Biochemist: The target is the Pseudomonas protein PnpD: MALHHKLCHTLGVTFNLPHAETHTIVLPDAIAYNEDHAKAQTARISFALGVEGTVPGAALALYDLAVELGAPTALESLGVGEGDMQRAADIALQNPYWNPAPIEHDAILKLLSNALQGNRPA

The starting minibinder is: QSRAERARERLIERVAAMVFIYVEFDGEDASEEEIEDFVDVYAAARARRAATSSSELDAPFDDEDRERILRLVRERLAQ

The predicted pose of the binder on its target:
């Protein structure tokens, strides 16, 4: 998924964040962002997790499993803040890339702010 | 098999599925080091939880569990 990869690369390169933790935190929000525009991919994720046809869906299942494990869920625990999210959004949007859902600055910043605080994806 | 053992087995499979998904979303061939990095992050998280819990359900992943998770991830990637 191009959005998830782009955001994680931007965060990791810009702020020297650890790879696995950053991916774990961002993926649920990225899935939720694209959910209505990437149903086939979302179904593949649900199938892999064994939650196909259940509630919560793929994004929430990943988030809830990270919580169950005690894995990091918030980018702020990695040493970044809200101003850093504004900078990451600006950098990530500098170059065009394809994504199932429209890429808009306010929506990306909202995604990153949710990941920063470790909120359950909405 | 006890209830705790069944829960642990299900957790191992769910963790392997989760690692597979994160690796798949990178869009590049996953290195063994990358796969191990994810598993070690989750094992460390589990170990921290176990340190503050007396619950059998919060037991950490031992070396055998870790190797099983890695094997399950590699099997999924090979398909």
């Amino acid at each position: 998924m191009a959005l998830h990869h782009k955001l994680c690369h931007t965060l990791g390169v810009t702020f020297n964040l650890p790879h696995a933790e950053t991916h774990t935190i961002v993926l649920p929000d990225a899935i939720a962002y694209n959910e209505d525009h990437a149903k086939a991919q979302t179904a593949r994720i649900s199938f892999a997790l064994g939650v196909e046809g259940t509630v919560p869906g793929a994004a929430l299942a990943l988030y809830d499993l990270a919580v169950e494990l005690g894995a990091p869920t918030a980018l702020e625990s990695l040493g970044v803040g809200e101003g850093d999210m504004q900078r990451a959004a600006d950098i990530a949007l500098q170059n065009p890339y394809w994504n199932p859902a429209p890429i808009e600055h306010d929506a990306i910043l909202k995604l990153l702010s949710n990941a920063l605080q470790g909120n359950r994806p909405a | 098999q006890s209830r705790a053992e069944r829960a642990r087995e299900r957790l191992i499979e769910r963790v392997a599925a989760m690692v597979f998904i994160y690796v798949e979303f990178d869009g590049e061939d996953a290195s063994e080091e990358e796969i191990e990095d994810f598993v070690d992050v989750y094992a460390a998280a589990r170990a921290r939880r176990a340190a503050t819990s007396s619950s059998e359900l919060d037991a950490p992943f031992d070396d055998e569990d870790r190797e099983r998770i890695l094997r399950l991830v590699r099997e999924r990637l090979a398909q």

Structural biologist: All the structures and binding changes here are computed predictions, not observations.

Biochemist: The first candidate changes the binder from R to Y at position 14, V to L at 15, Y to S at 42 and R to K at 76. How does it fare?

Structural biologist: It ranks far worse. In helix 1, Y14 cannot make arginine's salt bridge to target E68, and L15 loses target L69. In helix 2, little S42 gives up tyrosine's contacts with target T24, L69 and A71. The starting design remains the parent sequence.

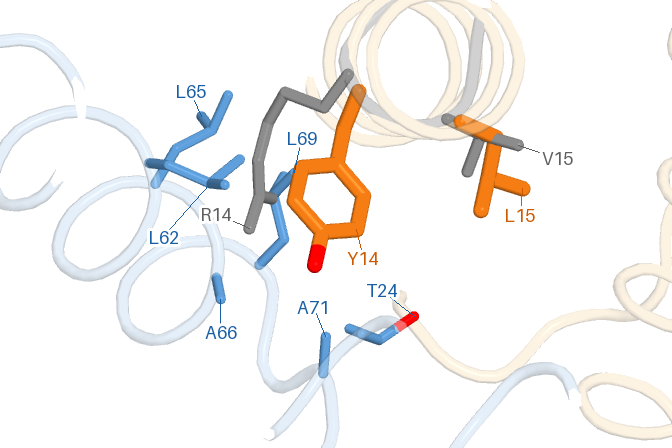
R to Y at 14 and V to L at 15 near target L65 and L69, with the old binder overlaid on the new pose, old side chains gray, new ones orange and target residues blue. Only one of the repeated predictions is pictured each time, with dashes for its possible hydrogen bonds; the description keeps to bonds found in a majority of the models.

Biochemist: What about F to H at position 20, I to L at 21, Y to H at 42 and R to F at 48?

Structural biologist: That is a poorer predicted binder. Both H20 and L21 lose target A48, and H42 lets go of target A71. Reduced hydrophobic contact may be the cost.

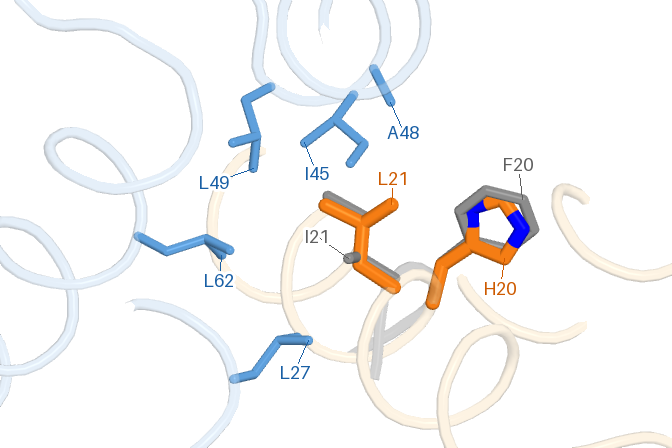
I to L at 21 and F to H at 20, with target I45, A48 and L49.

Biochemist: And I to V at position 21, Y to Q at 22, F to E at 25 and A to G at 45?

Structural biologist: The ranking hardly moves, so the parent sequence stays. V21 retains target I45 and L49, while Q22 hydrogen-bonds to target T24. E25 still lies against target L27 and I45 and hydrogen-bonds to target Q41, perhaps compensating for the missing ring.

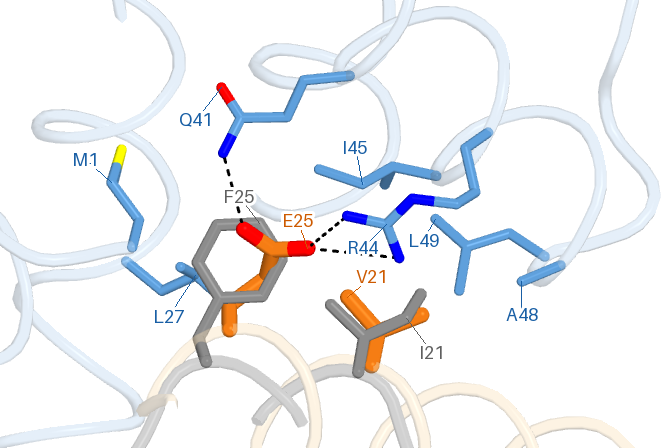
F to E at 25 and I to V at 21, with target L27, Q41, I45 and L49.

Biochemist: Suppose we take E to G at position 24 and E to D at 34.

Structural biologist: It ranks about level. Glycine removes a salt bridge to target R44, and the shorter aspartate loses a hydrogen bond to target H19. Neither link seems essential.

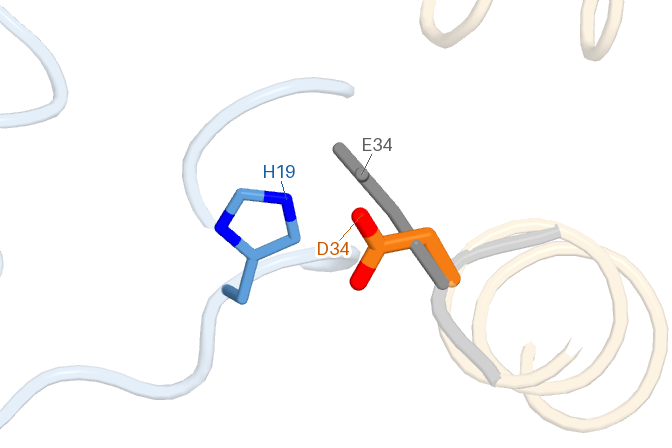
E to D at 34, with target H19.

Biochemist: How about M to L at position 18, E to Q at 34, F to Q at 38 and R to L at 46?

Structural biologist: By the model, it is less likely to bind. Branched L18 trades target L62 for L69. Q38 hydrogen-bonds to target T24 but abandons the ring's contacts with target H19, A20 and H23, and L46 loses a backbone hydrogen bond to target L69.

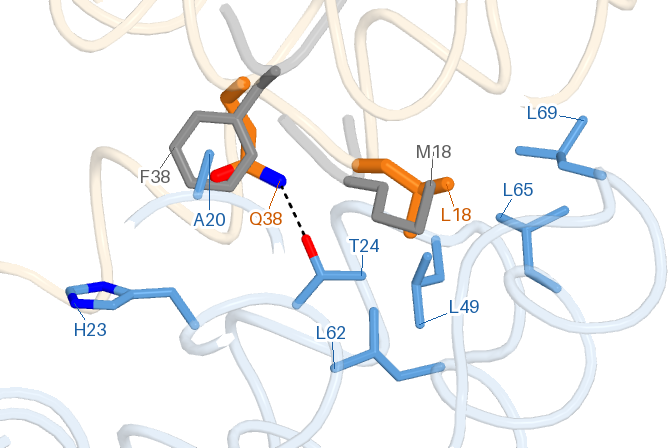
M to L at 18 and F to Q at 38, with target H23, T24, L62 and L65.

Biochemist: What comes of R to K at position 14, V to S at 15, I to V at 21 and R to I at 49?

Structural biologist: This ranks higher and becomes the parent sequence. K14 keeps the salt bridge to target E68 while its carbon chain lies along target L65, E68 and L69. V21 exchanges target A48 for L62. Those gains may outweigh S15's looser contact with target L69 and I49's loss of hydrogen bonds to the target backbone, though no mutation can be credited alone.

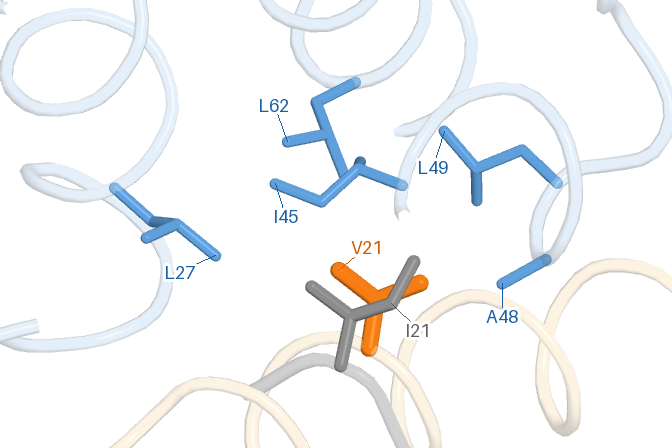
I to V at 21, with target I45, A48, L49 and L62.

Biochemist: From there, what of A to F at position 17, F to R at 20, Y to H at 22 and A to V at 45?

Structural biologist: It ranks lower. F17 spreads across target A48, L49 and L65, and H22 and V45 keep their predecessors' partners. Charged R20 leaves target A48, a possible reason for the drop.

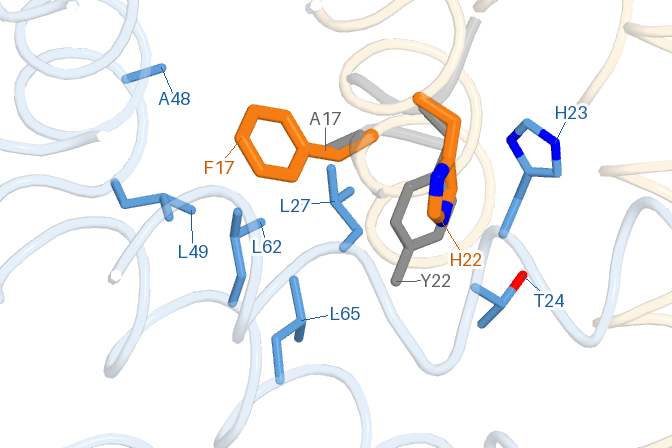
A to F at 17 and Y to H at 22, with target T24, L27, L49 and L65.

Biochemist: And F to L at position 20, D to E at 26, F to K at 38 and R to L at 46?

Structural biologist: The result is a poorer predicted binder. Although E26 gains a hydrogen bond to target H4, K38 loses target H19 and L20 misses target A48. Being hydrophobic is apparently not enough to maintain position 20's contact.

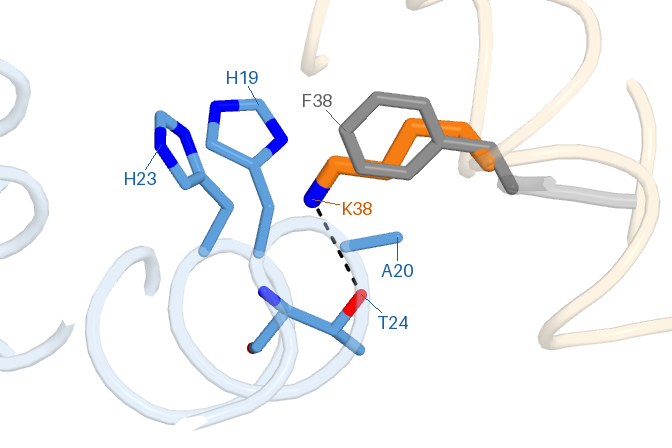
F to K at 38, with target H19, A20 and H23.

Biochemist: What happens with E to F at position 28 and Y to L at 42?

Structural biologist: Its rank is essentially unchanged. In the binder's loop, F28 settles against target H5, while L42 keeps target L69 but loses A71. The gain and loss may cancel.

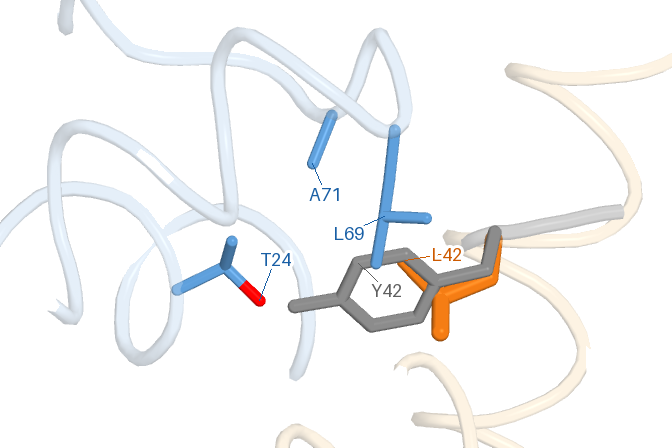
Y to L at 42, with target L69 and A71.

Biochemist: Take F to L at position 25 and R to V at 76.

Structural biologist: That is much less likely to bind, by the model. L25 still touches target Q41 and I45 but loses target R44 and the backbone bond to target M1. In helix 3, V76 cannot reproduce arginine's hydrogen bond to the backbone of target A48. Either mutation could be responsible.

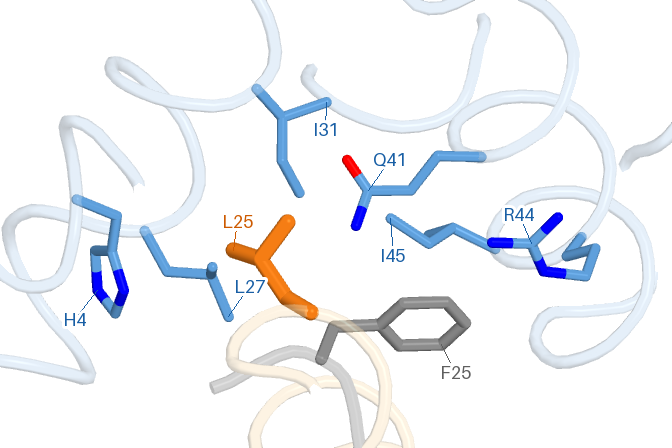
F to L at 25, with target Q41, R44 and I45.

Biochemist: How do Y to H at position 22 and I to R at 49 compare?

Structural biologist: They rank alongside the parent sequence. The smaller H22 keeps target T24 without L27. Restored R49, like isoleucine, only brushes the target around G70.

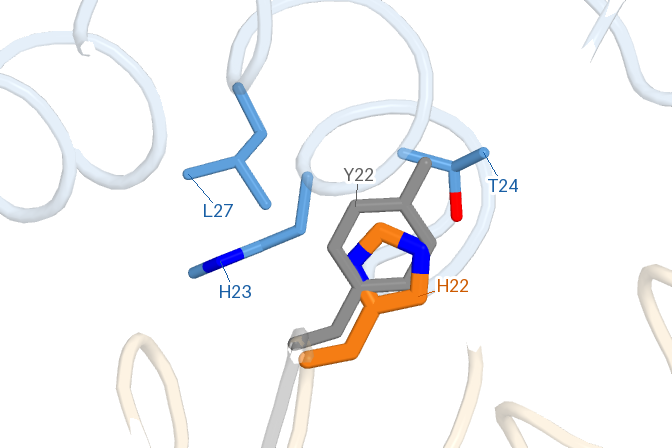
Y to H at 22, with target T24 and L27.

Biochemist: And Y to F at position 22 with D to E at 37?

Structural biologist: There is no real change in rank. F22 covers target T24 and L27 as tyrosine does, suggesting that the hydroxyl is dispensable. E37 stays at the fringe, near target A20.

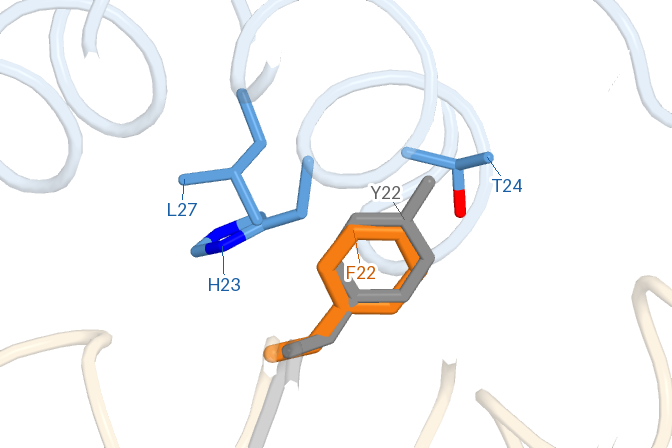
Y to F at 22, with target T24 and L27.

Biochemist: What about K to R at position 14, M to Q at 18, D to S at 26 and Y to F at 42?

Structural biologist: This candidate ranks worse. R14 keeps the salt bridge but loses target L69. Q18 hydrogen-bonds to the backbone of target L62 yet gives up target L65 and A66, so a polar amide probably suits that greasy patch poorly. Contacts at 26 and 42 are unchanged.

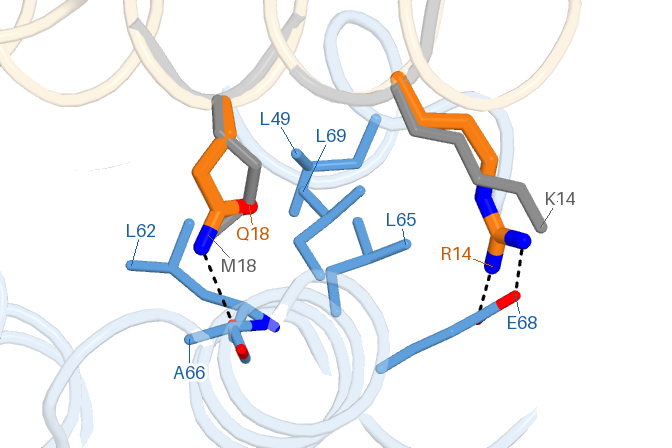
M to Q at 18 and K to R at 14, with target L62, L65, A66 and E68.

Biochemist: Consider S to Y at position 15, E to W at 24, F to W at 25 and D to F at 37.

Structural biologist: It is a far poorer predicted binder. Every new ring finds contacts, with W25 extending to target I31, N34 and T42. However, the salt bridge to target R44 goes, binder M18 loses target L62, and binder F38 loses target H19. The bulk may disturb the surrounding fit.

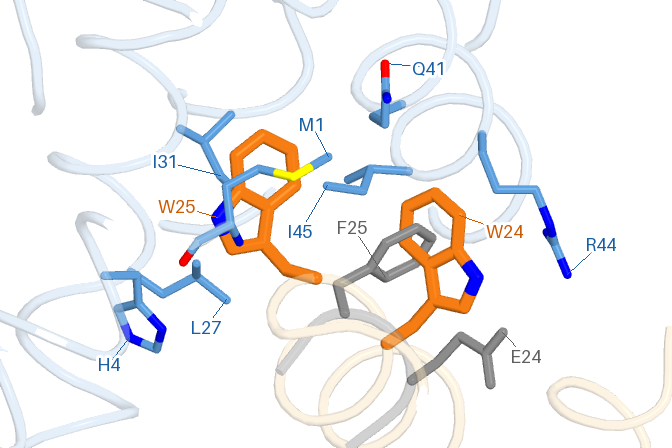
F to W at 25 and E to W at 24, with target I31, Q41, R44 and I45.

Biochemist: And A to V at position 43 with A to G at 45?

Structural biologist: It ranks better, making it the new parent sequence. Position 43 is off the interface either way, and G45 only grazes target G70, where alanine rests against it. Elsewhere, binder V41 gains target A71, and binder R46 hydrogen-bonds to the backbone of target E68. Removing the methyl may let helix 2 settle differently, but glycine's earlier appearance, in other company, brings no gain.

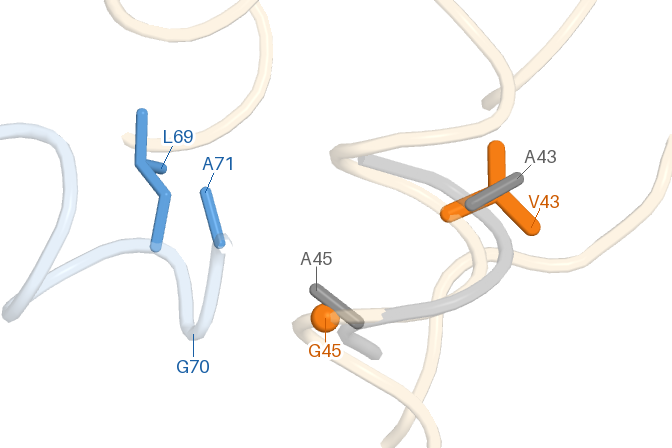
A to G at 45 and A to V at 43, with target L69, G70 and A71.

Biochemist: What do K to I at position 14 and F to H at 38 do?

Structural biologist: They leave the ranking about where it is. I14 keeps only target L65, and H38 only target A20. Binder R10 takes over the salt bridge to target E68, which may cushion the losses.

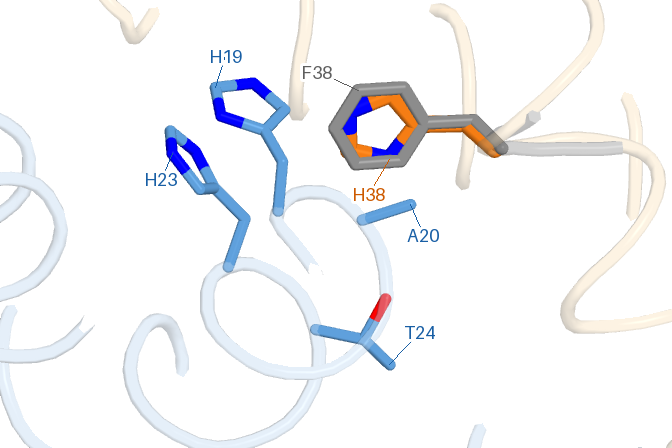
F to H at 38, with target H19, A20 and H23.

Biochemist: How about A to E at position 17, F to M at 20, D to G at 37 and V to S at 41?

Structural biologist: The model makes it less likely to bind. E17 moves from target L49 to A48, which M20 loses. Polar S41 surrenders valine's snug fit against target A20, E21 and A71. Binder K14's salt bridge also disappears.

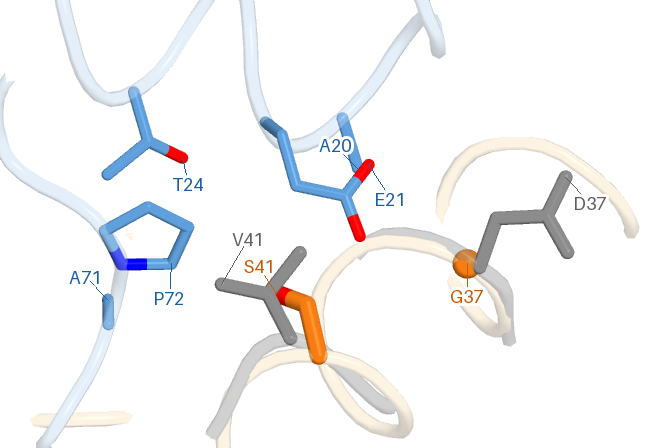
V to S at 41 and D to G at 37, with target A20, E21 and A71.

Biochemist: And D to T at position 37, Y to L at 42, R to K at 46 and I to V at 49?

Structural biologist: It ranks much lower. T37 gains target A20, but L42 and V49 draw back from the target's L69 to A71 stretch, and K46 loses the hydrogen bond to target E68. Since leucine at 42 is tolerated earlier, the combined loosening may be what matters.

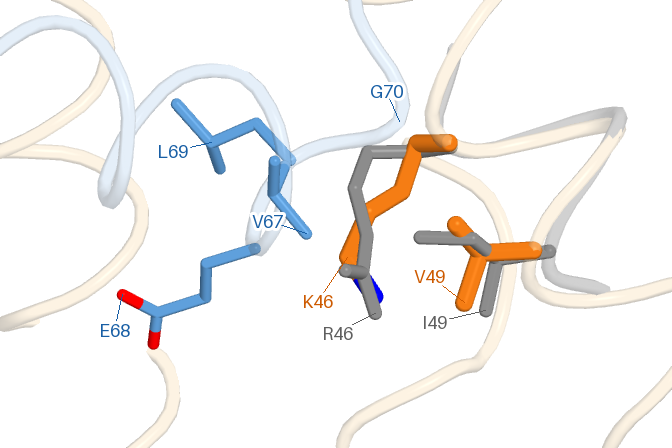
I to V at 49 and R to K at 46, with target E68, L69 and G70.

Biochemist: What about F to W at position 38 and D to T at 62?

Structural biologist: That ranks far lower, and the binder sits differently on the target. W38 keeps target H23 but loses H19 and A20, while binder L11 and K14 come away from target L69. Position 62 makes no lasting contact before or after, so the larger ring is the likelier cause.

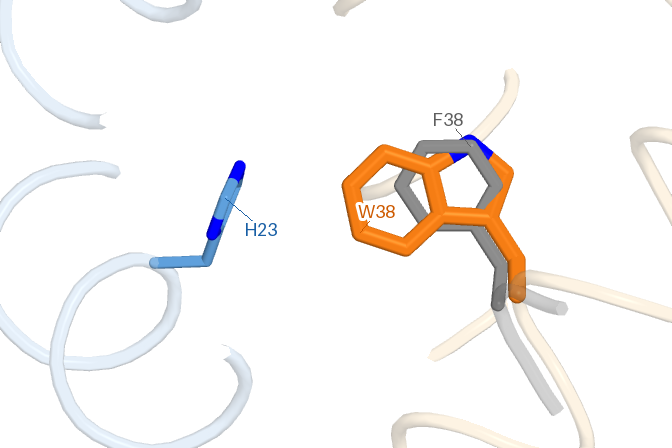
F to W at 38 beside target H23, with the old binder overlaid on the new pose.

Biochemist: Which design is best overall?

Structural biologist: The one carrying K14, S15, V21, V43, G45 and I49. It is a better predicted binder than the start, with a confidently modelled interface: QSRAERARERLIEKSAAMVFVYVEFDGEDASEEEIEDFVDVYVAGRARIAATSSSELDAPFDDEDRERILRLVRERLAQ

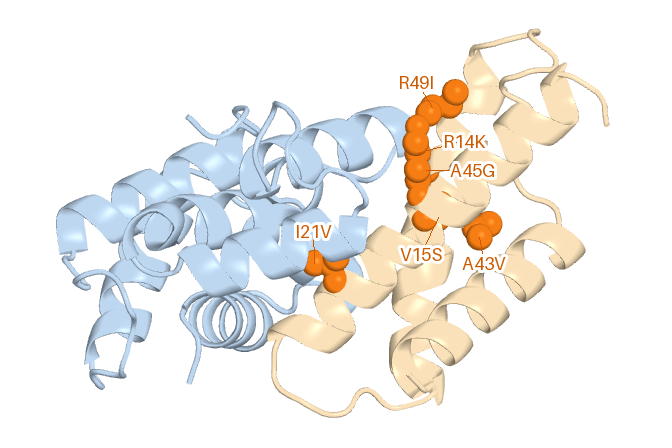
The final complex, with the target pale blue, the binder pale orange and side chains that differ from the start as orange spheres.

Biochemist: So what does this target want?

Structural biologist: The predictions favor hydrophobic contact without excess bulk, though grouped mutations make single-position lessons tentative. In helix 1, they favor M18 against target L62, L65 and A66, F20 against target A48, and V21 and F25 around target I45. K14 suits its site by pairing with target E68 while covering target L69, whereas position 22 accepts several side chains.

In helix 2, they favor F38 against target H19, A20 and H23, nonpolar V41 beside target A20, a large residue at 42 over target L69, and a tiny one at 45 facing target G70. Arginines at 46 and 76, which hydrogen-bond to the target backbone, look worth keeping.

Avoid replacing M18 or F20, putting serine at 41 or 42, or forcing tryptophan into 25 or 38: every candidate carrying such a mutation is a poorer predicted binder.